# Shaping a minibinder against a bacterial DUF1844 protein

Our starting design is a 71-residue minibinder whose two helices, joined by a loop, lie against a bacterial DUF1844 domain-containing protein.

Target sequence: MSDKTDPAMLPEVTFSTFVLSLASSALVHLGEVPNPETGSVACNEVLARNAIDVLTMLDDKTRNGLTPEESKLIRDVLYELRMKFVARS

Starting binder: MSLEELLPLIAFMTGFFLALKIGKKLIEEDEDEEEMSPLAKRLKEMYKKHGKNADKYMNYFKKEIIKELKK

Computed backbone of the complex, before any changes:
């Protein structure tokens, strides 16, 4: 029996997909791959550094872990949003 | 979808499709370097997981953008 809700019309956003998306932007700005919109290879050190700084901050936060309050917040938020979602179907 | 919701979606989806394009190219080269980087391996995995749905994602994404632009 299939689920009555449609399959995801957009990809599930995860820590991994977010990190890989940002890393891909860094690769373009590092000149490692062509910019898909221009077709050219160009280096933008400022944007590359920014993407790397965001990744560094994320790595640092996950290595130190989330506070119990942050973990509870995300879980409580997801619970409430999921309950509201089910209530609408 | 409101404009406020659309902007974060655009930011994420742009990077997401870029990652898929890179992963696809890595697979098409089909030459495994013995020293392929962890990032390259993860991008290949990302394409293997999401690539078959890429057209569906793109079509929905475009429809939402066009819908908001016509408001």
């Amino acid at each position: 029996m299939s689920d009555k809700t449609d399959p995801a019309m957009l990809p599930e956003v995860t820590f991994s997909t977010f990190v890989l998306s940002l890393a891909s932007s860094a690769l373009v700005h590092l000149g490692e791959v062509p910019n898909p919109e221009t077709g050219s290879v160009a280096c933008n050190e400022v944007l590359a550094r920014n993407a790397i700084d965001v990744l560094t901050m994320l790595d640092d936060k996950t290595r130190n872990g989330l506070t119990p309050e942050e973990s509870k917040l995300i879980r409580d938020v997801l619970y409430e949003l999921r309950m509201k979602f089910v209530a609408r179907s | 979808m409101s404009l406020e919701e659309l902007l974060p979606l655009i930011a994420f989806m742009t990077g997401f499709f870029l990652a898929l394009k890179i992963g696809k190219k890595l697979i098409e080269e089909d030459e495994d370097e013995e020293e392929m980087s962890p990032l390259a391996k993860r991008l290949k995995e990302m394409y293997k997981k999401h690539g078959k749905n890429a057209d569906k994602y793109m079509n929905y994404f475009k429809k939402e953008i066009i819908k908001e632009l016509k408001k």

Target residues are always labelled as such, and all others belong to the binder. In the first helix, Phe12 and Phe16 sit around target Pro11, Phe18 and Ser21, while Leu18 reaches target Val28 and Pro36. In the second, Arg42, Leu43 and Met46 gather around target Leu20, and Tyr57 and Tyr60 cover target Met9 and Leu10.

The structures, and every verdict on whether a change helps, harms or maintains binding, are computed rather than measured. Each candidate is made from the best design so far, the template, and compared with it.

## 1. What do Gly15Val, Leu18Ile, Arg42Ala and Leu43Met do together?

The calculation disfavors them, so the template stays. Ile18 and Ala42 keep their predecessors' partners, and Met43 extends to target Ala23 and Ser24. Val15 presses against target Ser21, which glycine only grazes, and gains a backbone hydrogen bond to target Ser24. However, Phe16 loses its own backbone bond to target Ser21. Crowding there is a possible cause, though no change is isolated.

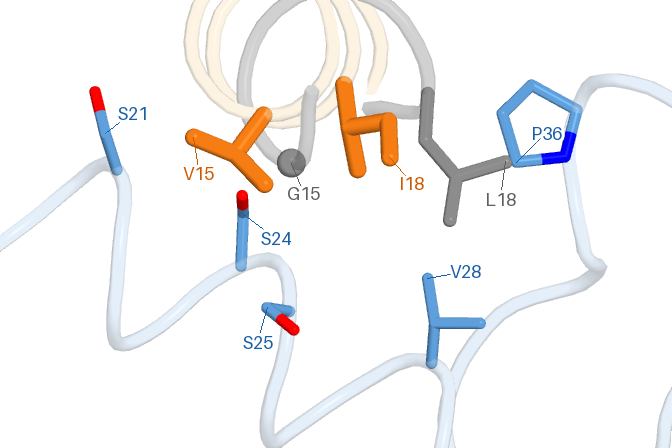
Leu18Ile and Gly15Val near target Ser21, Ser24, Val28 and Pro36, with old side chains gray, new ones orange and target residues blue. Throughout, dashed lines are the polar contacts of just the one model drawn; the text follows the consensus of the predictions, so the two can differ.

## 2. How do Pro8Arg, Glu31Asp, Glu33Asp and Glu35Gly fare?

This candidate is disfavored and set aside. Position 8 lies in the first helix and the others in the loop, and none holds a steady contact with the target before or after. Leu18 even gains target Ser25, so the contacts do not explain the result.

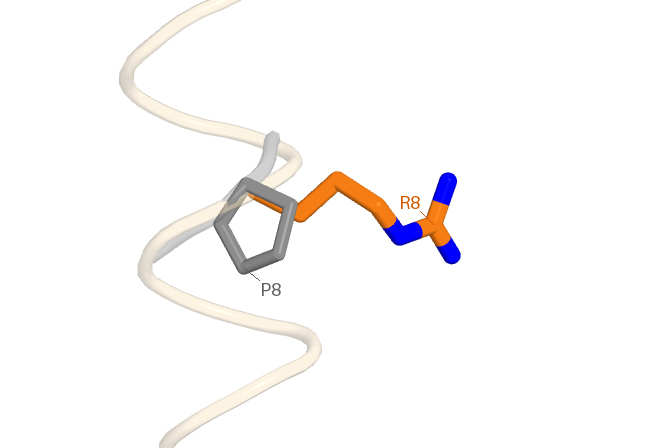
Pro8Arg, with the old binder laid onto the new pose and no target residue close enough to draw.

## 3. What should we expect from Phe16Tyr and Leu18Ile?

The pair is strongly favored by the calculation and becomes the template. Tyr16 keeps target Pro11 and the backbone bond to target Ser21, and adds contact with target Thr17. Phe12 gives up that threonine but gains its own backbone bond to target Ser21. Ile18 meets the same residues as leucine.

Tyrosine's polar tip may suit the threonine's surroundings, while isoleucine, branched nearer the backbone, may adjust how the helix sits. We cannot divide the credit.

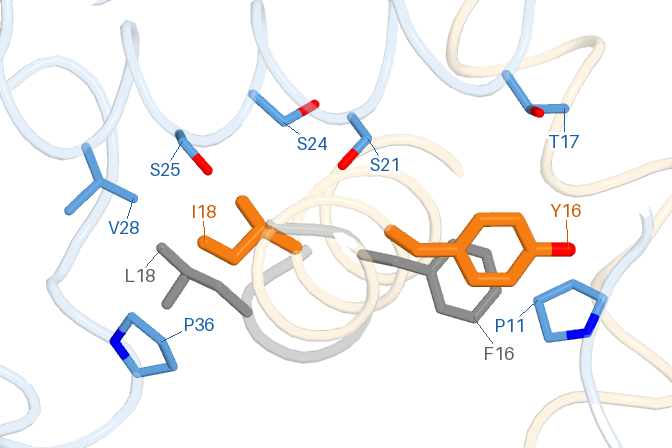
Leu18Ile and Phe16Tyr among target Pro11, Thr17, Ser21, Ser24, Val28 and Pro36.

## 4. Where do Arg42Tyr and Tyr60Gly take us?

They are favored, and both carry forward. Like arginine, Tyr42 lies against target Leu20 and Leu73, but it also contacts target Asp76 and hydrogen-bonds to it. A ring tipped with a hydroxyl is a natural match for two leucines beside a carboxylate.

Gly60 surrenders most of the contact with target Met9 and Leu10, and Lys56 loses its bond to the backbone of target Ala8. The gain at position 42 plausibly outweighs these losses.

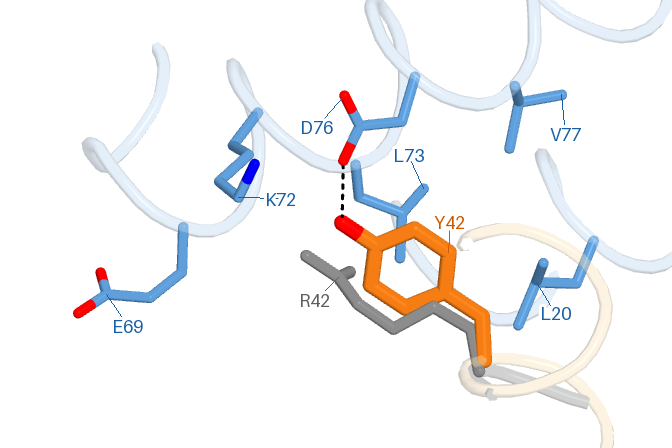
Arg42Tyr beside target Leu20, Leu73, Asp76 and Val77.

## 5. What about Gly15Ala with Tyr42Phe?

The calculation strongly disfavors this pair, and neither is kept. Phe42 retains the packing and adds target Val77, but without a hydroxyl it cannot hydrogen-bond to target Asp76. Ala15 settles against target Ser21, while Phe12 and Tyr16 both lose their backbone bonds to that serine. Either change could be responsible, and the added nonpolar contact apparently does not compensate.

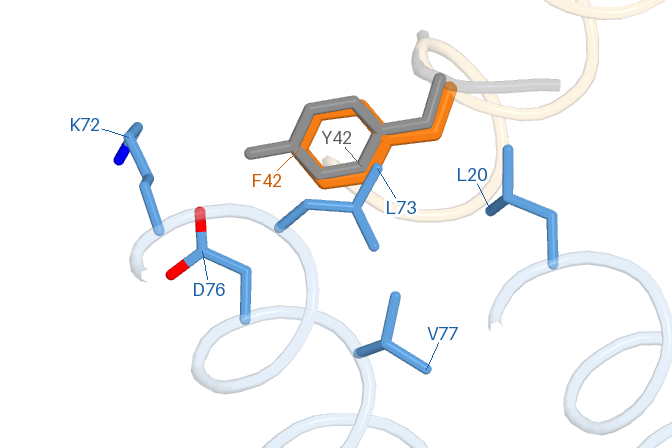
Tyr42Phe beside target Leu20, Leu73, Asp76 and Val77.

## 6. How does the binder respond to Phe12Arg, Met13Asp, Leu39Phe and Tyr57Val?

The set is strongly disfavored and dropped. In the template, Phe12 covers target Val13 and Phe18, Met13 and Tyr57 meet target Pro11, and Leu39 rests on target Leu27 and Glu80. The candidate cannot be placed reliably, so we have no new contacts to read. Putting charges into a largely hydrophobic patch is one likely cost.

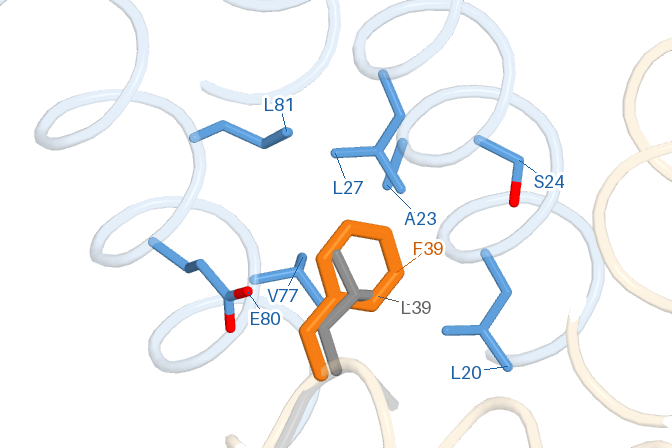
Leu39Phe with target Ala23, Leu27, Val77, Glu80 and Leu81.

## 7. What happens with Tyr16Phe and Ile18Leu?

This return to the original residues is disfavored, so Tyr16 and Ile18 remain. Phe16 keeps its backbone bond to target Ser21 but lets go of target Thr17, and Leu18 has the same partners as isoleucine. The result supports candidate 3, again without separating the two positions.

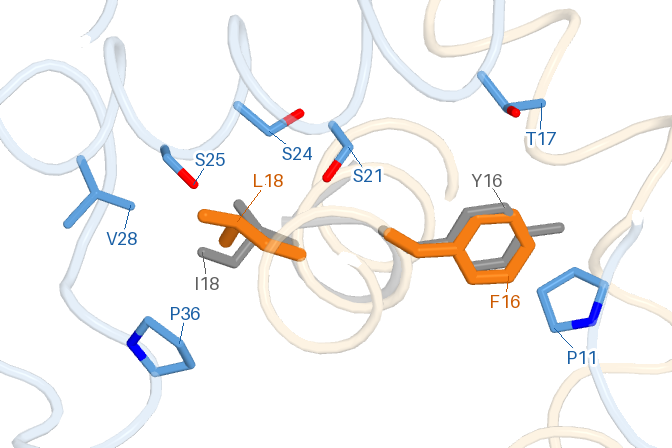
Ile18Leu and Tyr16Phe among target Pro11, Thr17, Ser21, Val28 and Pro36.

## 8. What follows from Pro38Asn and Leu39Gly?

They are strongly disfavored by the calculation, leaving the template in place. At the start of the second helix, Pro38 touches target Asp76, while Leu39 meets target Leu27 and bonds through its backbone to target Glu80. No dependable pose emerges for the candidate. Losing a rigid proline and a hydrophobic side chain may loosen this end of the helix.

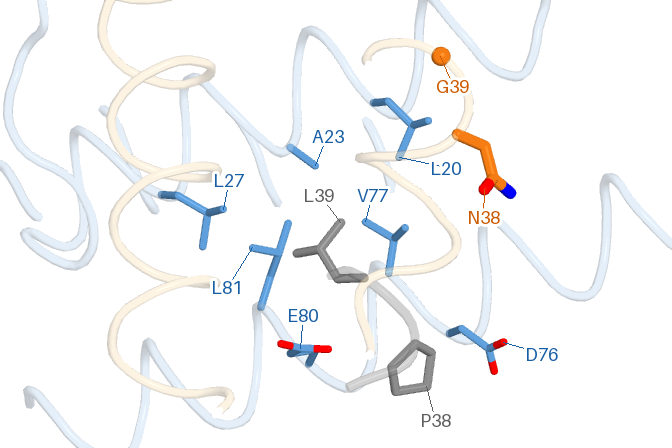
Leu39Gly and Pro38Asn, laid onto the earlier design's pose, near target Leu27, Asp76 and Glu80.

## 9. How are Tyr57Phe and Glu64Asp judged?

The calculation strongly disfavors them, and we keep the template. Phe57 still covers target Met9, Leu10 and Pro11, but the shorter Asp64, farther along the second helix, loses target Ala8. On the other helix, Phe12 and Tyr16 lose their backbone bonds to target Ser21. This suggests that even conservative changes can shift how the whole binder sits.

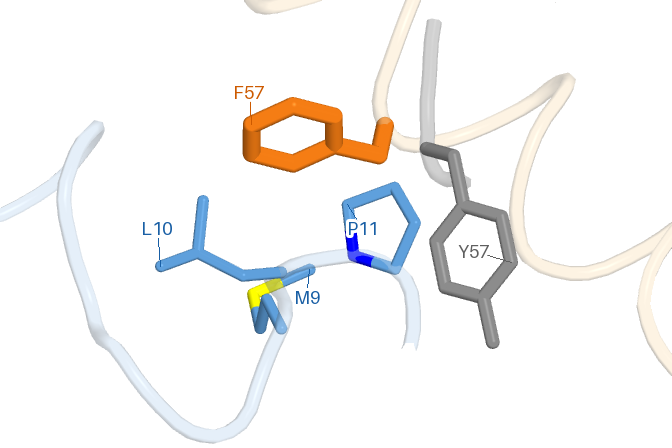
Tyr57Phe against target Met9, Leu10 and Pro11.

## 10. What is the effect of Ile22Ser and Pro38Ala?

This candidate is strongly disfavored and goes no further. In the first helix, small, polar Ser22 scarcely reaches target Val33, where isoleucine makes hydrophobic contact. Ala38 still touches target Asp76, but Leu43 slips off target Leu20. Lost packing, lost proline rigidity or both could account for the decline.

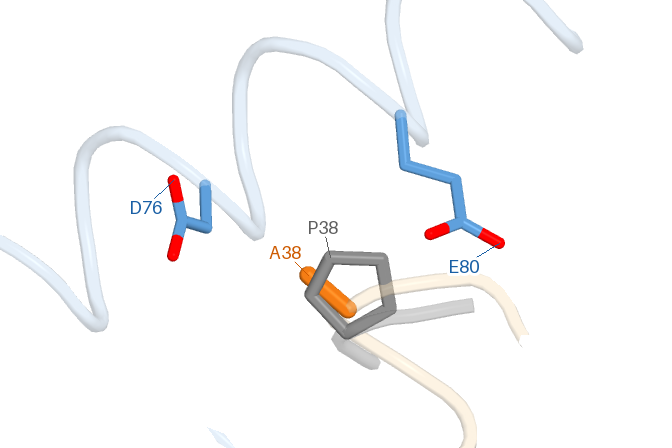
Pro38Ala near target Asp76 and Glu80.

## 11. What comes of Ile27Val, Lys56Arg, Gly60Tyr and Phe61Leu?

The combination is favored by the calculation and becomes the template. Restored Tyr60 again covers target Met9 and Leu10, and Leu9 also regains target Leu10. Arg56 keeps lysine's contact with target Met9 and adds a hydrogen bond to the backbone of target Ala8. Val27 and Leu61 have no lasting target contact. The renewed hold on the target's N-terminal stretch is the likeliest explanation.

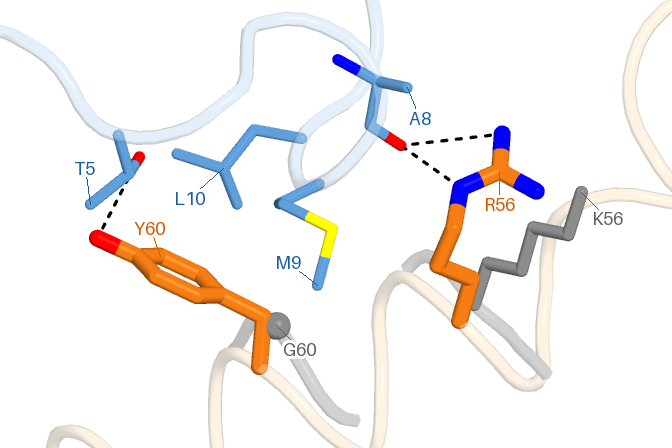
Lys56Arg and Gly60Tyr beside target Thr5, Ala8, Met9 and Leu10.

## 12. How do Tyr16His and Ile18Gln compare with the template?

They are strongly disfavored and discarded. His16 holds target Pro11 and Ser21 but loses target Thr17. Gln18 keeps target Pro36 but leaves target Ser24 and Val28, and its polar amide is probably a poor substitute for isoleucine beside a valine. A new salt bridge from Lys21 to target Glu37 does not rescue the candidate.

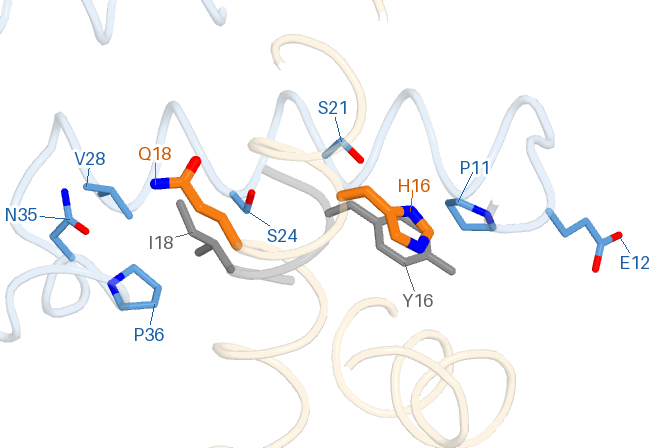
Ile18Gln and Tyr16His among target Pro11, Ser21, Ser24, Val28 and Pro36.

## 13. What do Leu9Phe, Pro38Arg, Arg56Val and Tyr60His bring?

The calculation strongly disfavors the group, so the template stands. Arg38 forms a salt bridge with target Asp76, but also brings its positive charge close to target Lys72. Phe9 and His60 both lose target Leu10, and Val56 leaves target Ala8 and Met9. Much of what candidate 11 gained is undone, which may matter more than the new ion pair.

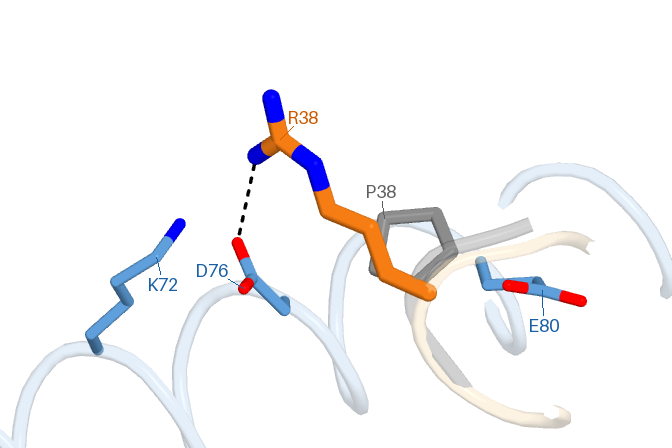
Pro38Arg near target Lys72, Asp76 and Glu80.

## 14. Where do Gly15Ile, Ala19Glu, Leu43Val and Met46Leu lead?

They are strongly disfavored, and none is retained. In the template, Gly15 and Ala19 skim the surface around target Ser24, while Leu43 and Met46 lean on target Leu20. The candidate's placement is too uncertain to assign contacts. Bulk at position 15 and charge at 19 may keep the binder and target helices apart.

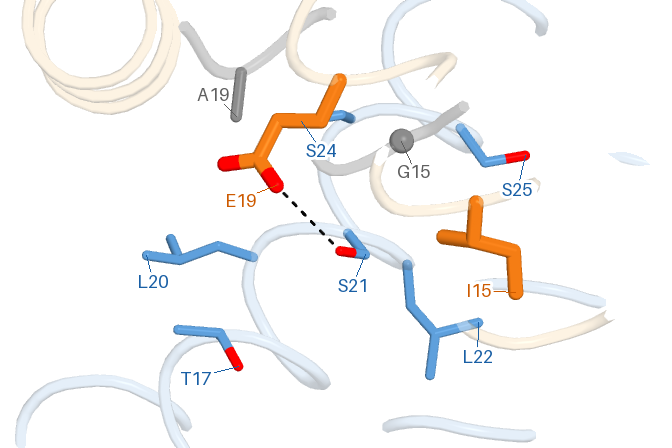
Gly15Ile and Ala19Glu with target Thr17, Leu20, Ser21, Ser24 and Ser25.

## 15. What is the verdict on Glu29Asp, Leu43Phe, Met46Phe and Arg56Lys?

The calculation is roughly neutral, and the template is unchanged. Phe43 spreads from target Leu20 to target Ala23, Ser24 and Leu27, while Phe46 keeps methionine's partners. Against that, Lys56 loses arginine's hydrogen bond and packing, and Tyr16 loses target Thr17. Loop position 29 stays out of contact. Gains and losses may simply cancel.

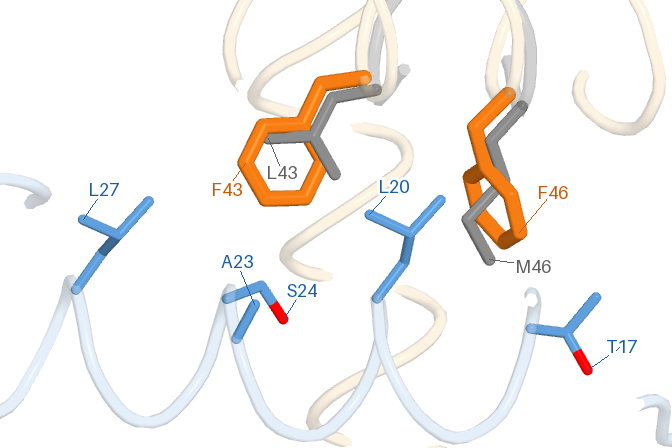
Leu43Phe and Met46Phe against target Thr17, Leu20, Ala23, Ser24 and Leu27.

## 16. How do Ile18Leu, Glu35Lys, Arg56Lys and Ile66Glu turn out?

This candidate is disfavored and not adopted. Leu18 keeps the same partners, but Phe12 loses its packing against target Ser21. Lys56 touches target Met9 without bonding to target Ala8. Positions 35 and 66 have no steady target contact either way. The result fits a preference for Ile18 and Arg56, although the new charges could act indirectly.

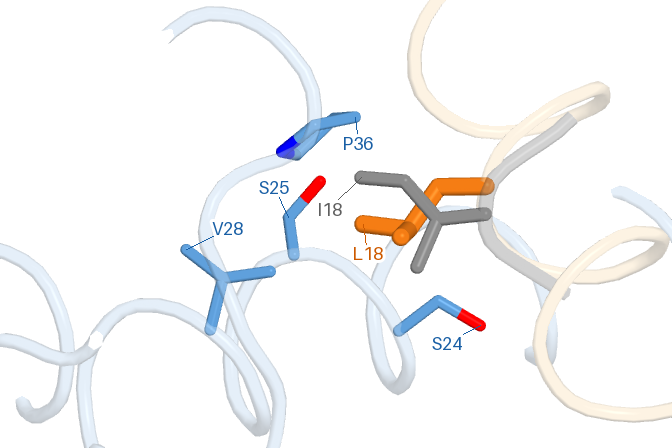
Ile18Leu beside target Ser24, Ser25, Val28 and Pro36.

## 17. What results from Phe12Leu, Gly15Leu, Tyr42Ser and Tyr57Val?

The set is strongly disfavored by the calculation, and the template holds. Leu12 loses target Val13 and only brushes target Phe18. Ser42 keeps target Leu20 but no longer reaches target Leu73 or Asp76, suggesting that the hydroxyl needs the ring to position it. Leu15 presses on target Ser21, while Val57 keeps tyrosine's partners. Lost aromatic packing and crowding at position 15 may both contribute.

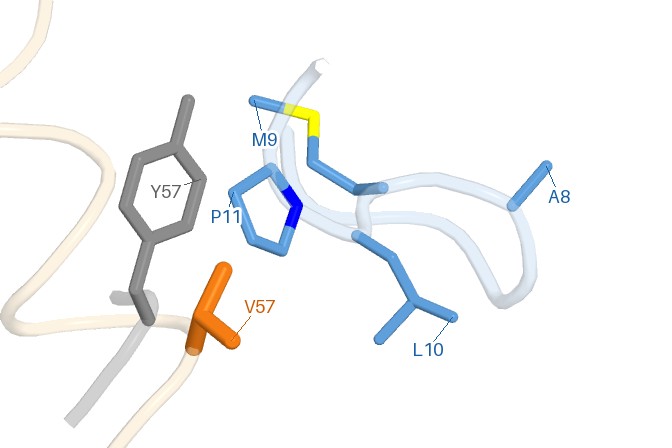
Tyr57Val beside target Ala8, Met9, Leu10 and Pro11.

## Which design comes out ahead?

Candidate 11 is the best overall, strongly favored over the start and with a confidently predicted interface. It carries Phe16Tyr, Leu18Ile, Ile27Val, Arg42Tyr, Lys56Arg and Phe61Leu, with the original Tyr60 restored.

Final binder: MSLEELLPLIAFMTGYFIALKIGKKLVEEDEDEEEMSPLAKYLKEMYKKHGKNADRYMNYLKKEIIKELKK

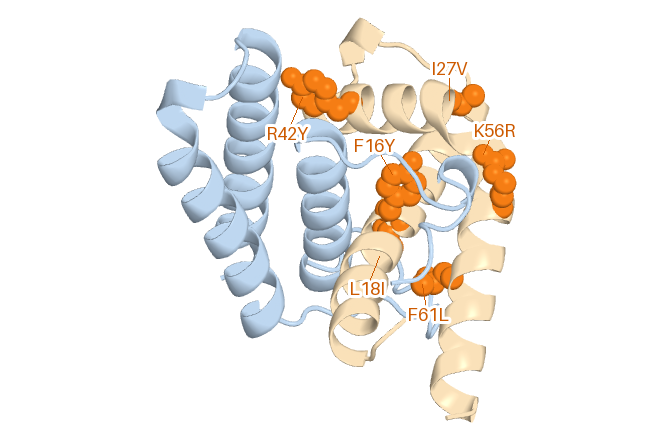
The whole final complex, with the target pale blue, the binder pale orange and side chains that differ from the start as orange spheres.

## What does this target want from a binder?

Because every candidate combines changes, preferences at single positions are inferences.

On the first helix, the predictions favor aromatic Phe12 against target Val13 and Phe18, and Tyr16 against target Pro11 and Thr17, with both backbones bonded to target Ser21. They favor glycine at 15, and branched hydrophobic Ile18 and Ile22 facing target Val28 and Val33.

On the second helix, they favor Pro38 and Leu39 at its start, then Tyr42 spanning target Leu20 and Leu73 to bond with target Asp76. Positions 43 and 46 suit hydrophobic side chains and appear to have room for phenylalanine. Arg56, Tyr57 and Tyr60, helped by Leu9, hold the stretch from target Ala8 to Pro11.

The predictions disfavor candidates that add a side chain at 15, put polar or charged residues at 12, 13, 18 or 22, or remove the tyrosine hydroxyl at 16, 42 or 57. They also disfavor gaining a salt bridge at the expense of existing packing.